This is a designed minibinder for a histidine phosphatase from Schaalia.

Target: MAAPPCSVNNGEMEHTLVLVRHAHAEPYADGGDHARPLSSRGHEQARLLGQRLAQILPTCDVAVYSDARRTQETAEHLLRACPAEVAWADRSLYTAYPKDILTLISQINDARTLVIIGHEPTISEVGSLLAIDSHAISRGVPTATALVLRHNAEWSTLHDQQCELEVLYQG

Starting binder: MSATEEYIEILRALARRLETGDPDEVAAEARRTLRKHGPALPGKELSINVDPSASVEERRRTVRLFLNIVLPILRERRAAEAA

The predicted pose of the binder on its target:
């Protein structure tokens, strides 16, 4: 009986970026747009997406999310299922343009898996810039959708159309 | 010295200790420092979760990652306060 071949674990060299559009939110809140909470549907979407992310992410090094209530509530569900080593809410993501997200990514060294939870259209626009093939997201993505972008280089060397894209729709 | 400067100095000292010291002790002190001085980063609620089952070097990497994220943010805040 032959011994199985030794495998080289190169997962430590692979870098994974997960861009998430927040889950479905109530249409308004007394505190304005920033205060809009997840709807009941949104809570269920986020819970299911978290379960799916946990199946494909062995670890999560860093999670950063907009400080809007709906993105924080989405993050709570996702991080319960797939805990991050370092996590924070960041107001700059509430009104971010694609270049702001790309700059943030380039500044996070030593992270192998990075999760960013934000808003449309910026989430799908960044995904389209980075993906080798972005056909699946050319029209944007539904709430609670995760764009899983993988490449074998440091975040500081990341540039256009280098990532393999997998889209995870809420379950 | 301002509160931001004191916080930077505390975290910088923790970063130096991390290089040769016990990463679990550094992480515990970093968490205590965050709680004691309030939100050091307005609009940013940072957390650090060190996996106790990971190797010593993986735990050190996690603490290093955290400090490398926090220190530049505090330096930017200090610069903005001086302006």
């Amino acid at each position: 009986m032959a011994a199985p071949p030794c495998s080289v674990n190169n997962g430590e060299m692979e870098h994974t970026l997960v861009l998430v559009r927040h889950a479905h939110a109530e249409p308004y809140a007394d505190g304005g747009d920033h205060a809009r909470p997840l709807s009941s549907r949104g809570h269920e979407q986020a819970r299911l997406l978290g379960q799916r992310l946990a199946q494909i992410l062995p670890t999560c090094d860093v999670a950063v999310y907009s400080d809007a209530r709906r993105t924080q509530e989405t993050a709570e569900h996702l991080l319960r299922a797939c805990p991050a080593e370092v996590a924070w809410a960041d107001r700059s993501l509430y009104t971010a343009y694609p270049k702001d997200i790309l700059t943030l990514i380039s500044q996070i060294n030593d992270a192998r898996t990075l999760v960013i939870i934000g808003h449309e259209p910026t989430i799908s626009e960044v995904g389209s810039l980075l993906a080798i093939d972005s056909h699946a997201i050319s029209r944007g993505v539904p709430t609670a959708t995760a764009l899983v972008l993988r490449h074998n280089a440091e975040w500081s060397t990341l540039h256009d159309q280098q990532c393999e894209l997998e889209v995870l729709y809420q379950g | 010295m301002s509160a931001t400067e004191e916080y930077i100095e505390i975290l910088r000292a923790l970063a130096r200790r991390l290089e040769t010291g016990d990463p679990d002790e550094v992480a515990a002190e970093a968490r205590r420092t965050l709680r004691k001085h309030g939100p050091a980063l307005p609009g940013k609620e940072l957390s650090i979760n060190v996996d106790p089952s990971a190797s010593v070097e993986e735990r050190r990497r996690t603490v290093r990652l955290f400090l490398n994220i926090v220190l530049p943010i505090l330096r930017e805040r200090r610069a903005a306060e001086a302006a």

All structures and outcomes described here are computed predictions, and none has been measured in a laboratory.

## E58F

The first mutation is E58F, on the binder's third helix. In the starting design, which is the first incumbent, E58 forms a salt bridge with the target's R112, though it also sits near the target's E12, a like charge. Phenylalanine replaces that acid with an uncharged aromatic ring.

Is predicted binding to the target preserved, improved or reduced following E58F?

Reduced, and by a large margin. The model finds no placement of this variant that it trusts, so any new contacts can't be read. Phenylalanine cannot pair with R112 through charge, which may contribute, but one lost salt bridge hardly accounts for so large a drop. The incumbent stays.

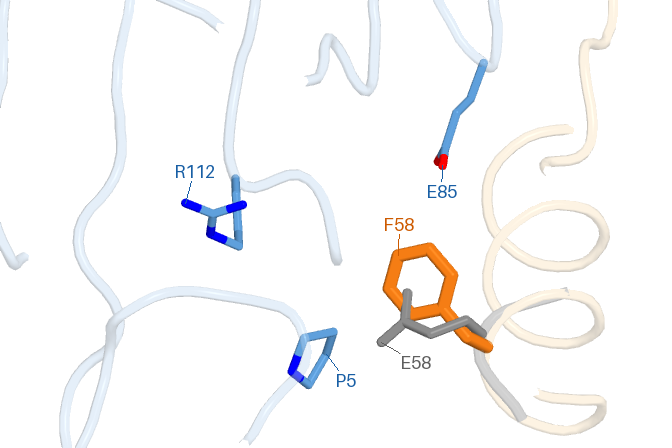
Close-up of E58F, with the old side chain gray, the new one orange and the target's P5, E85 and R112 blue. Dashes in these pictures mark polar contacts in a single prediction; some don't hold up in repeat predictions, and the text doesn't count them.

## S47L and E58Y

This step makes two mutations. S47 lies on the binder's first strand, where its backbone hydrogen-bonds with the backbone of the target's A87. S47L keeps the strand but swaps a small polar side chain for a larger greasy one. E58Y returns to the helix position that pairs with R112, this time with a ring that carries a hydroxyl.

Does the S47L, E58Y variant show enhanced predicted affinity over the incumbent?

No, it is diminished. L47 keeps the backbone bond to A87, and Y58 now hydrogen-bonds with the target's E85 and rests against it. The binder's E76 also gains a hydrogen bond to the target's Q107. Against that, K44 loses its packing on the target's W88, and T62 loses its hydrogen bond to E85. Perhaps Y58 displaces T62 at E85, trading one contact for another. The two mutations can't be separated, and neither is carried forward.

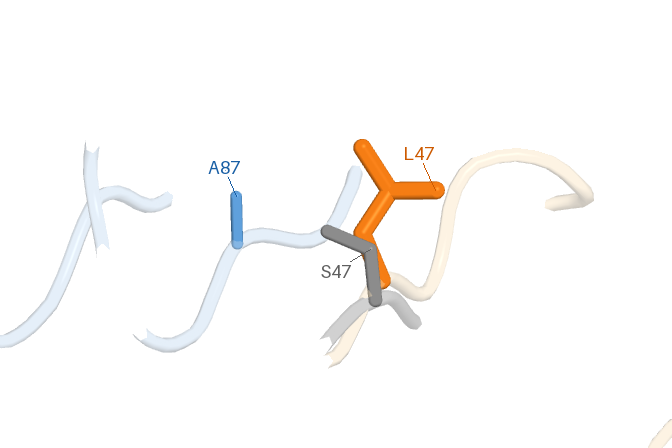
Close-up of S47L, with the target's A87.

## R61W

R61, on the third helix, is a busy residue. It forms salt bridges with the target's D61 and E85, and its side chain hydrogen-bonds to the backbone of D110. It also lies against R112, despite the like charge. R61W puts a large, uncharged aromatic side chain there.

What is R61W likely to do to binding?

Likely diminish it, the model says. No reliable pose emerges, so tryptophan's own contacts remain unknown. A plausible reason is charge: tryptophan can't form salt bridges with D61 and E85. The incumbent keeps its arginine.

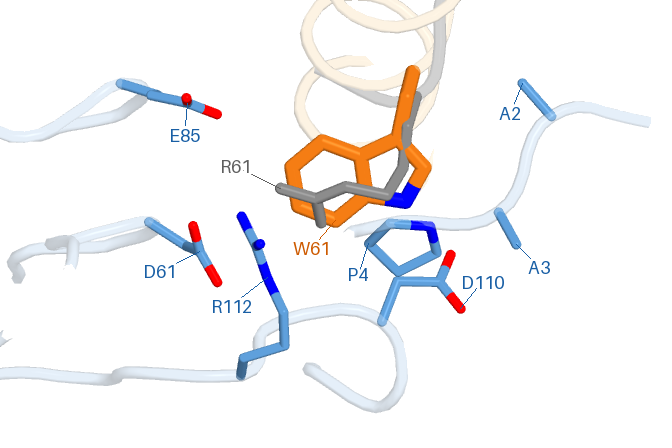
Close-up of R61W, with the target's A2, A3, P4, D61, E85, D110 and R112.

## R61T and L65V

Here R61T shortens the same arginine to a small, uncharged side chain. L65V trims a neighbor on the helix. L65 packs on the target's D61, V62, V86, D110 and A111, and valine is a smaller greasy residue.

If R61T and L65V were the only differences from the incumbent, would predicted binding remain the same?

No, it would decrease, and by a lot. Again there is no dependable pose to inspect. Threonine can't replace arginine's charge, and valine offers less surface than leucine, so either loss could matter. The pair doesn't show which weighs more, and both mutations are dropped.

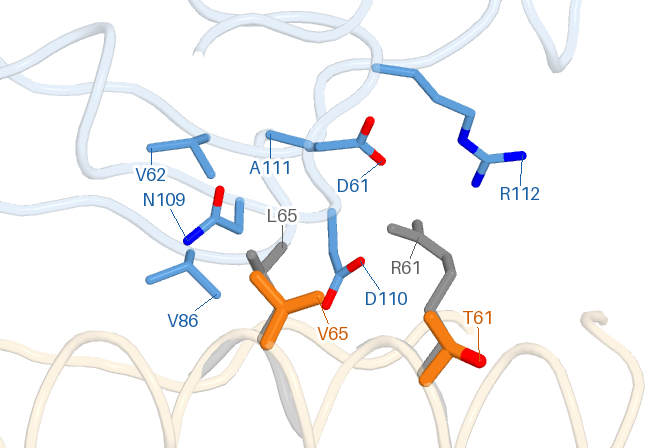
Close-up of L65V and R61T laid onto the earlier design's pose, with the target's D61, V62, V86, N109, D110, A111 and R112.

## S47A and F66M

S47A removes the hydroxyl from the strand residue whose backbone pairs with the target's A87. F66M acts on the third helix, where F66 packs on the target's V86. It exchanges an aromatic ring for a flexible, nonpolar chain.

With the S47A, F66M variant, does the binder become less sticky toward the target, as far as the model can tell?

Yes, less sticky. The modelled complex is too uncertain to say what A47 or M66 touches, so the contacts don't explain the result. Losing the ring beside V86 may play a part, but S47A could too. The incumbent is unchanged.

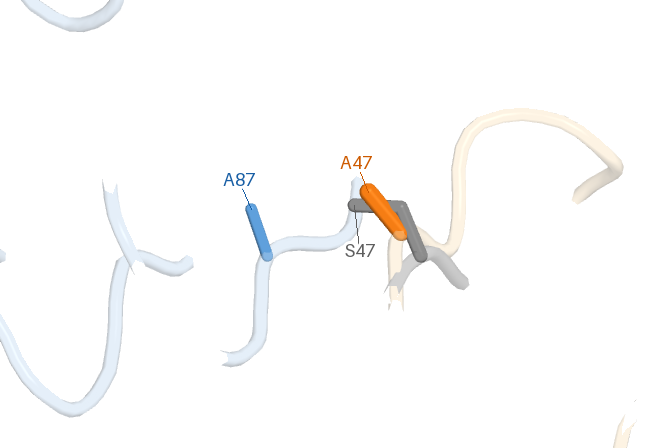
Close-up of S47A, with the target's A87.

## L65K

L65 comes up again, this time alone. The incumbent's leucine packs on the target's D61, V62, V86, D110 and A111, a mix of greasy and acidic surface. L65K brings in a long side chain with a positive charge.

Is predicted binding preserved, improved or reduced following L65K?

Reduced. K65 does find partners: salt bridges with D61 and E85, a hydrogen bond to the backbone of D110, and packing on D110. But the whole pose shifts. P42 now packs on W88, I73 on L104, and R77 forms a salt bridge with D90. Meanwhile K44 loses its packing on W88, E58 its bridge to R112, and R61 its bridge to D61. The likely trouble is that a charged lysine gives up leucine's greasy contact with V62 and V86. Leucine stays in the incumbent.

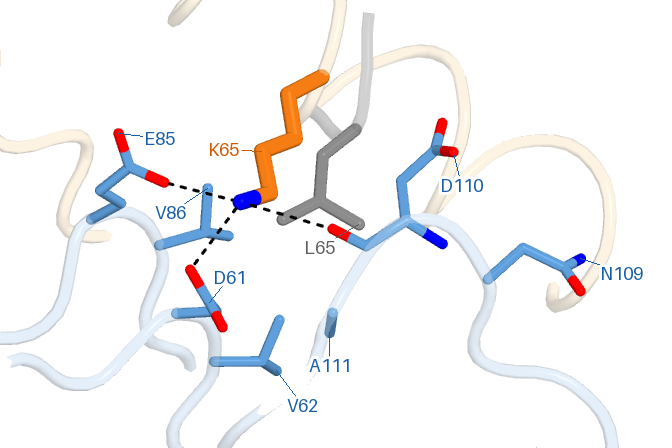
Close-up of L65K, with the target's D61, V62, E85, V86, N109, D110 and A111.

## P72M

P72 sits farther along the third helix and makes no lasting contact with the target. P72M substitutes a longer, flexible, nonpolar side chain.

Does the P72M variant show enhanced predicted affinity over the incumbent?

Yes, enhanced, and by a large margin. M72 packs on the target's L104 and Q107, where the proline touched nothing steadily. E58 loses its salt bridge with R112, yet the prediction still improves greatly. The probable reason is that methionine's length and greasiness let it cover surface around L104. P72M is carried forward, and this variant becomes the incumbent.

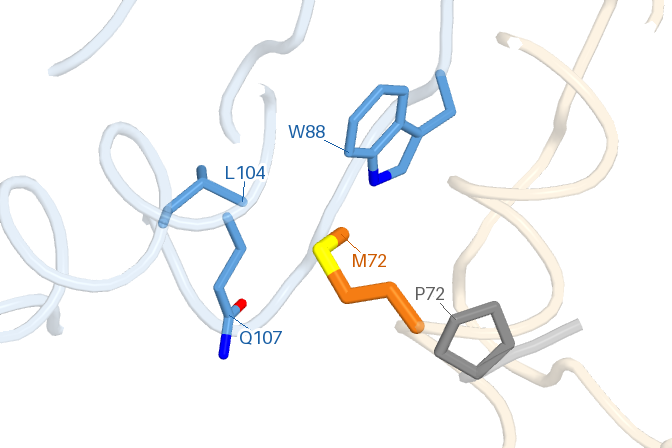
Close-up of P72M, with the target's L104, W88 and Q107.

## E45T and I48L

Both mutations fall on the first strand. E45 has only slight contact with the target's Q72, A87, W88 and A89, and E45T replaces its acid with a smaller, uncharged side chain. I48 just grazes the target's E85, and I48L swaps it for a greasy residue of the same size.

What are E45T and I48L likely to do to binding?

Likely enhance it, by the model's estimate. T45 now shares a backbone hydrogen bond with A89, while L48 has only light contact with E85 and V86. Removing a charge beside the mostly nonpolar A87, W88 and A89 may help, though the pair doesn't reveal each mutation's share. Both are carried into the new incumbent.

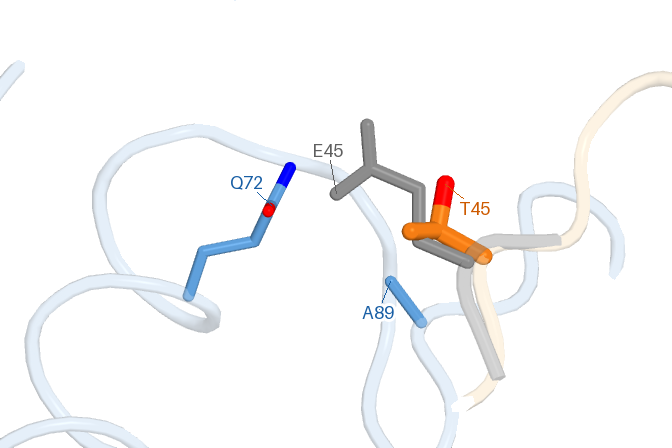
Close-up of E45T, with the target's Q72 and A89.

## S47K

In the current incumbent, S47 bonds to A87 twice: backbone to backbone, and from its side chain to A87's backbone. S47K installs a long, positively charged side chain.

If S47K were the only difference from the incumbent, would predicted binding remain the same?

Yes, it would remain about the same. K47 keeps the backbone pairing with A87 but loses the side-chain hydrogen bond. That suggests the serine's extra bond contributes little. With no clear gain, the incumbent keeps S47.

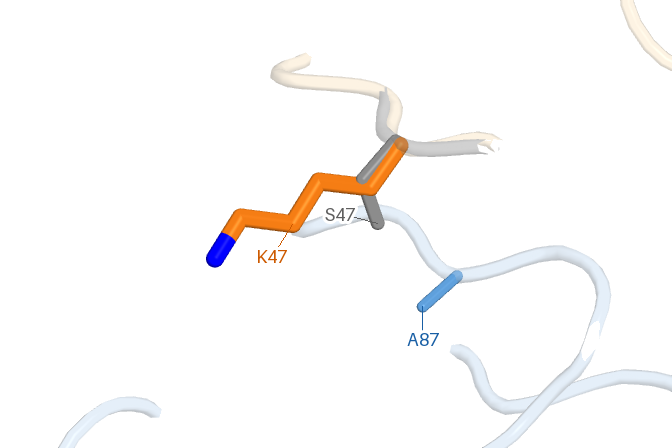
Close-up of S47K, with the target's A87.

## G43M and L48A

G43 lies in the loop before the first strand, where its backbone hydrogen-bonds with the backbone of the target's R91. G43M adds a sizeable side chain to a residue that had none. L48A cuts back the leucine that lightly touches E85 and V86.

With the G43M, L48A variant, does the binder become less sticky toward the target in the model's view?

Yes, less sticky. M43 has no lasting contact, so the bond to R91 is gone, and A48 only grazes E85. Nearby, K44 loses its packing on D90 and N49 its packing on E85. Methionine's bulk may disturb the loop, but L48A could share the blame. The incumbent stands.

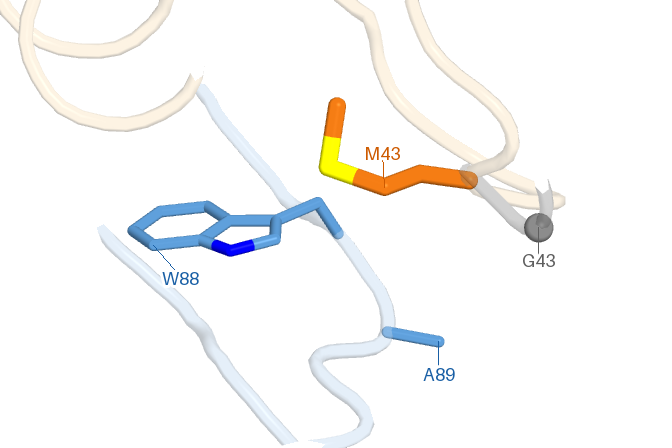
Close-up of G43M, with the old binder laid onto the new pose and the target's W88 and A89.

## L65I and E76L

L65 currently packs on the target's D61, V62, V86 and D110. L65I keeps its size and greasiness but changes its shape. E76, near the far end of the same helix, has slight contact with Q107, and E76L makes it nonpolar.

Is predicted binding preserved, improved or reduced following L65I and E76L?

Preserved, more or less. I65 packs on D110 and A111 only, and L76 touches nothing steadily. T45 gains a side-chain hydrogen bond to the backbone of A89 and packs on it, while K44 loses its packing on D90. These gains and losses may roughly cancel. Neither mutation is adopted.

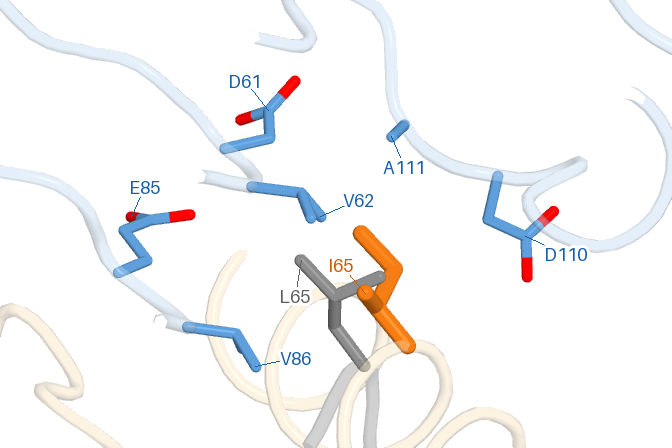
Close-up of L65I, with the target's D61, V62, E85, V86, D110 and A111.

## N68S

N68, on the third helix, lightly touches the target's D110. N68S keeps a polar side chain but shortens it.

Does the N68S variant show enhanced predicted affinity over the incumbent?

No, it is comparable. S68 makes no lasting contact, probably because it is shorter. The lost touch was slight to begin with, which fits the small effect. The incumbent keeps its asparagine.

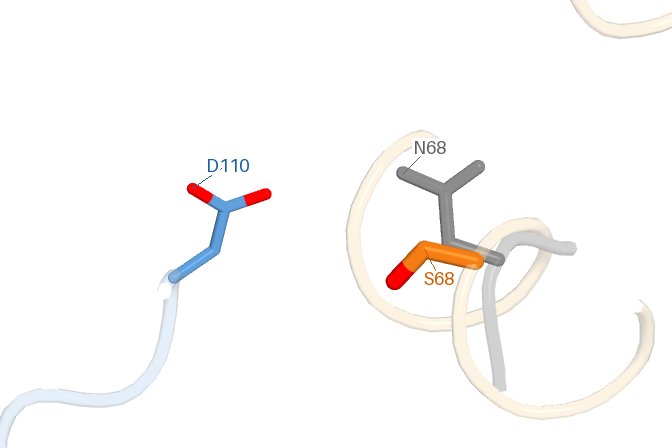
Close-up of N68S, with the target's D110.

## L65W and M72I

L65W puts a much larger aromatic side chain where leucine packs on D61, V62, V86 and D110. M72I replaces the methionine that packs on W88, L104 and Q107 with a shorter, branched, nonpolar residue.

What are L65W and M72I likely to do to binding?

Likely diminish it severely, according to the model. It can't place this variant with confidence, so the contacts don't show why. Tryptophan may be too big for leucine's place, and isoleucine may reach less far than methionine, but the two effects are tangled together. Both mutations are left behind.

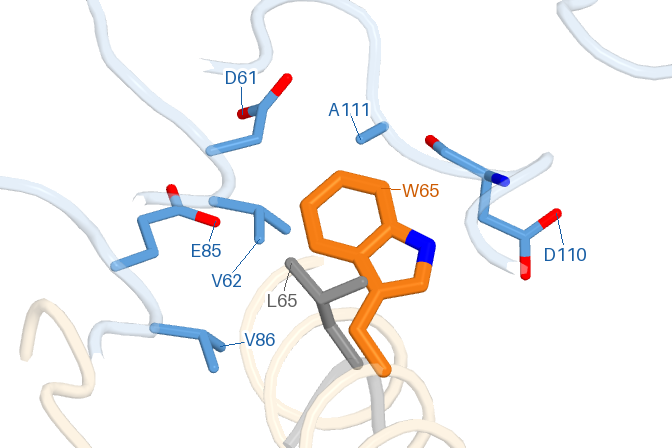
Close-up of L65W, with the target's D61, V62, E85, V86, D110 and A111.

## L65F

Now L65 changes alone, to an aromatic residue smaller than tryptophan. The leucine's partners are still D61, V62, V86 and D110.

If L65F were the only difference from the incumbent, would predicted binding remain the same?

No, it would decrease. F65 keeps all four partners and adds A111, yet its neighbor I69 loses its packing on V62. The larger ring may crowd that neighbor, so more contacts at one position don't guarantee a better fit overall. Leucine remains.

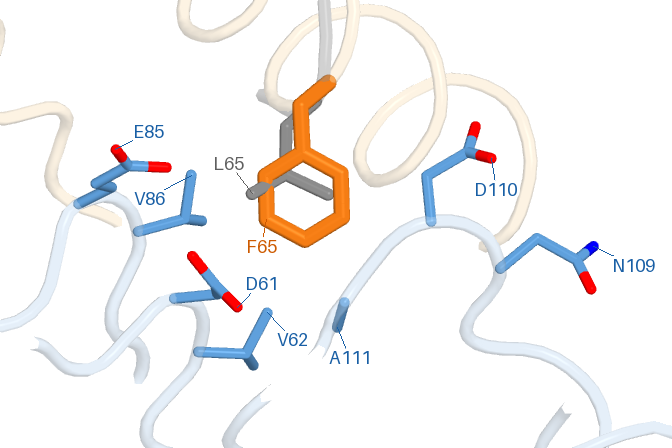
Close-up of L65F, with the target's D61, V62, E85, V86, N109, D110 and A111.

## S47I and E76N

S47 still bonds to A87 through both its backbone and its side chain. S47I gives that up for a greasy, branched side chain. E76 lightly touches Q107, and E76N replaces its charged side chain with a shorter, neutral, polar one.

With the S47I, E76N variant, does the model expect the binder to become less sticky toward the target?

No, it becomes stickier. I47 retains the backbone bond with A87, and N76 forms a hydrogen bond with Q107. That new polar pairing is a likely contributor, but S47I may help as well. Both mutations are carried forward in a new incumbent.

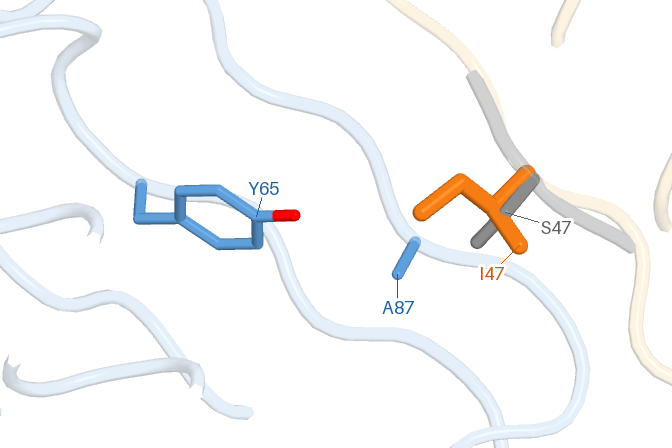
Close-up of S47I, with the target's Y65 and A87.

## N49I

N49 sits in the loop just after the first strand. Its side chain hydrogen-bonds to the backbone of the target's A84, its backbone pairs with that of E85, and it packs on E85. N49I makes the side chain nonpolar.

Is predicted binding preserved, improved or reduced following N49I?

Reduced, and by a large margin. I49 keeps the backbone bond to E85 but loses the bond to A84 and the packing on E85. I47 gains packing on A87, while G43 loses its bond to R91 and K44 loses its packing on D90 and its salt bridge with it. Isoleucine has no polar group to replace asparagine's bond, a likely start to the damage. The incumbent stays.

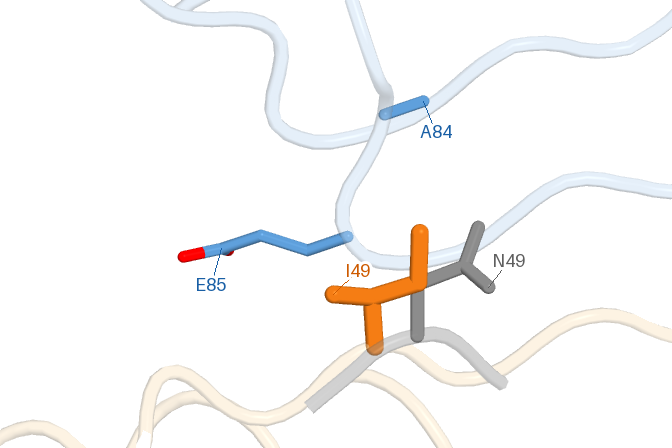
Close-up of N49I, with the target's A84 and E85.

## The design that remains

The overall best is the incumbent carrying P72M, E45T, I48L, S47I and E76N. It is predicted to bind far better than the starting design.

Final binder: MSATEEYIEILRALARRLETGDPDEVAAEARRTLRKHGPALPGKTLILNVDPSASVEERRRTVRLFLNIVLMILRNRRAAEAA

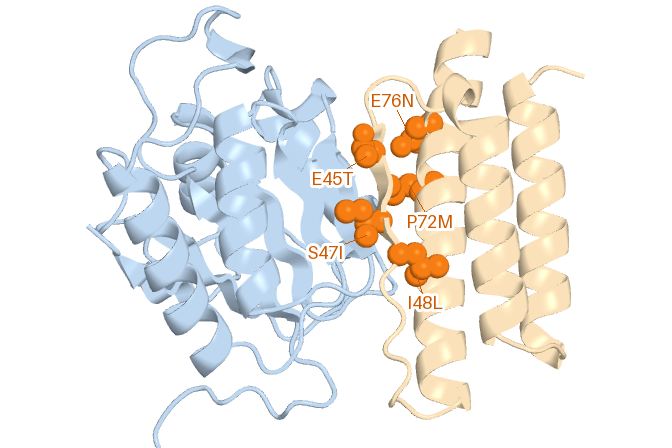
The whole final complex, with the target pale blue, the binder pale orange and the side chains that differ from the start shown as orange spheres.

## What this target wants from a binder

The predictions favor a binder that meets this target with two elements: a strand and its flanking loops, from G43 to N49, and a helix running from R61 to N76.

Along the strand, backbone pairing with the target's A87 and A89 does much of the work, so side chains have some freedom. Position 47 tolerates lysine, and isoleucine appears in the best design, though it arrived with E76N. Threonine at 45 looks favorable, with the doubt that I48L came along. K44 offers a positive charge to D90 and packs on W88. At the ends, the predictions favor keeping G43, though it was changed only alongside L48, and a polar asparagine at 49.

On the helix, R61 suits the acidic D61 and E85, and both replacements without a charge fared worse. Position 65 wants a greasy side chain of leucine's size: lysine and phenylalanine each did worse alone, and isoleucine roughly held level in a pair. Position 72 rewards a long, nonpolar methionine near W88 and L104. Position 76 seems to suit a small polar residue that can reach Q107. Position 68 is forgiving, at least toward serine.

What the predictions advise against is replacing E58 with an aromatic residue, even though its salt bridge isn't essential, removing the charge at 61, and forcing charge or extra bulk into position 65.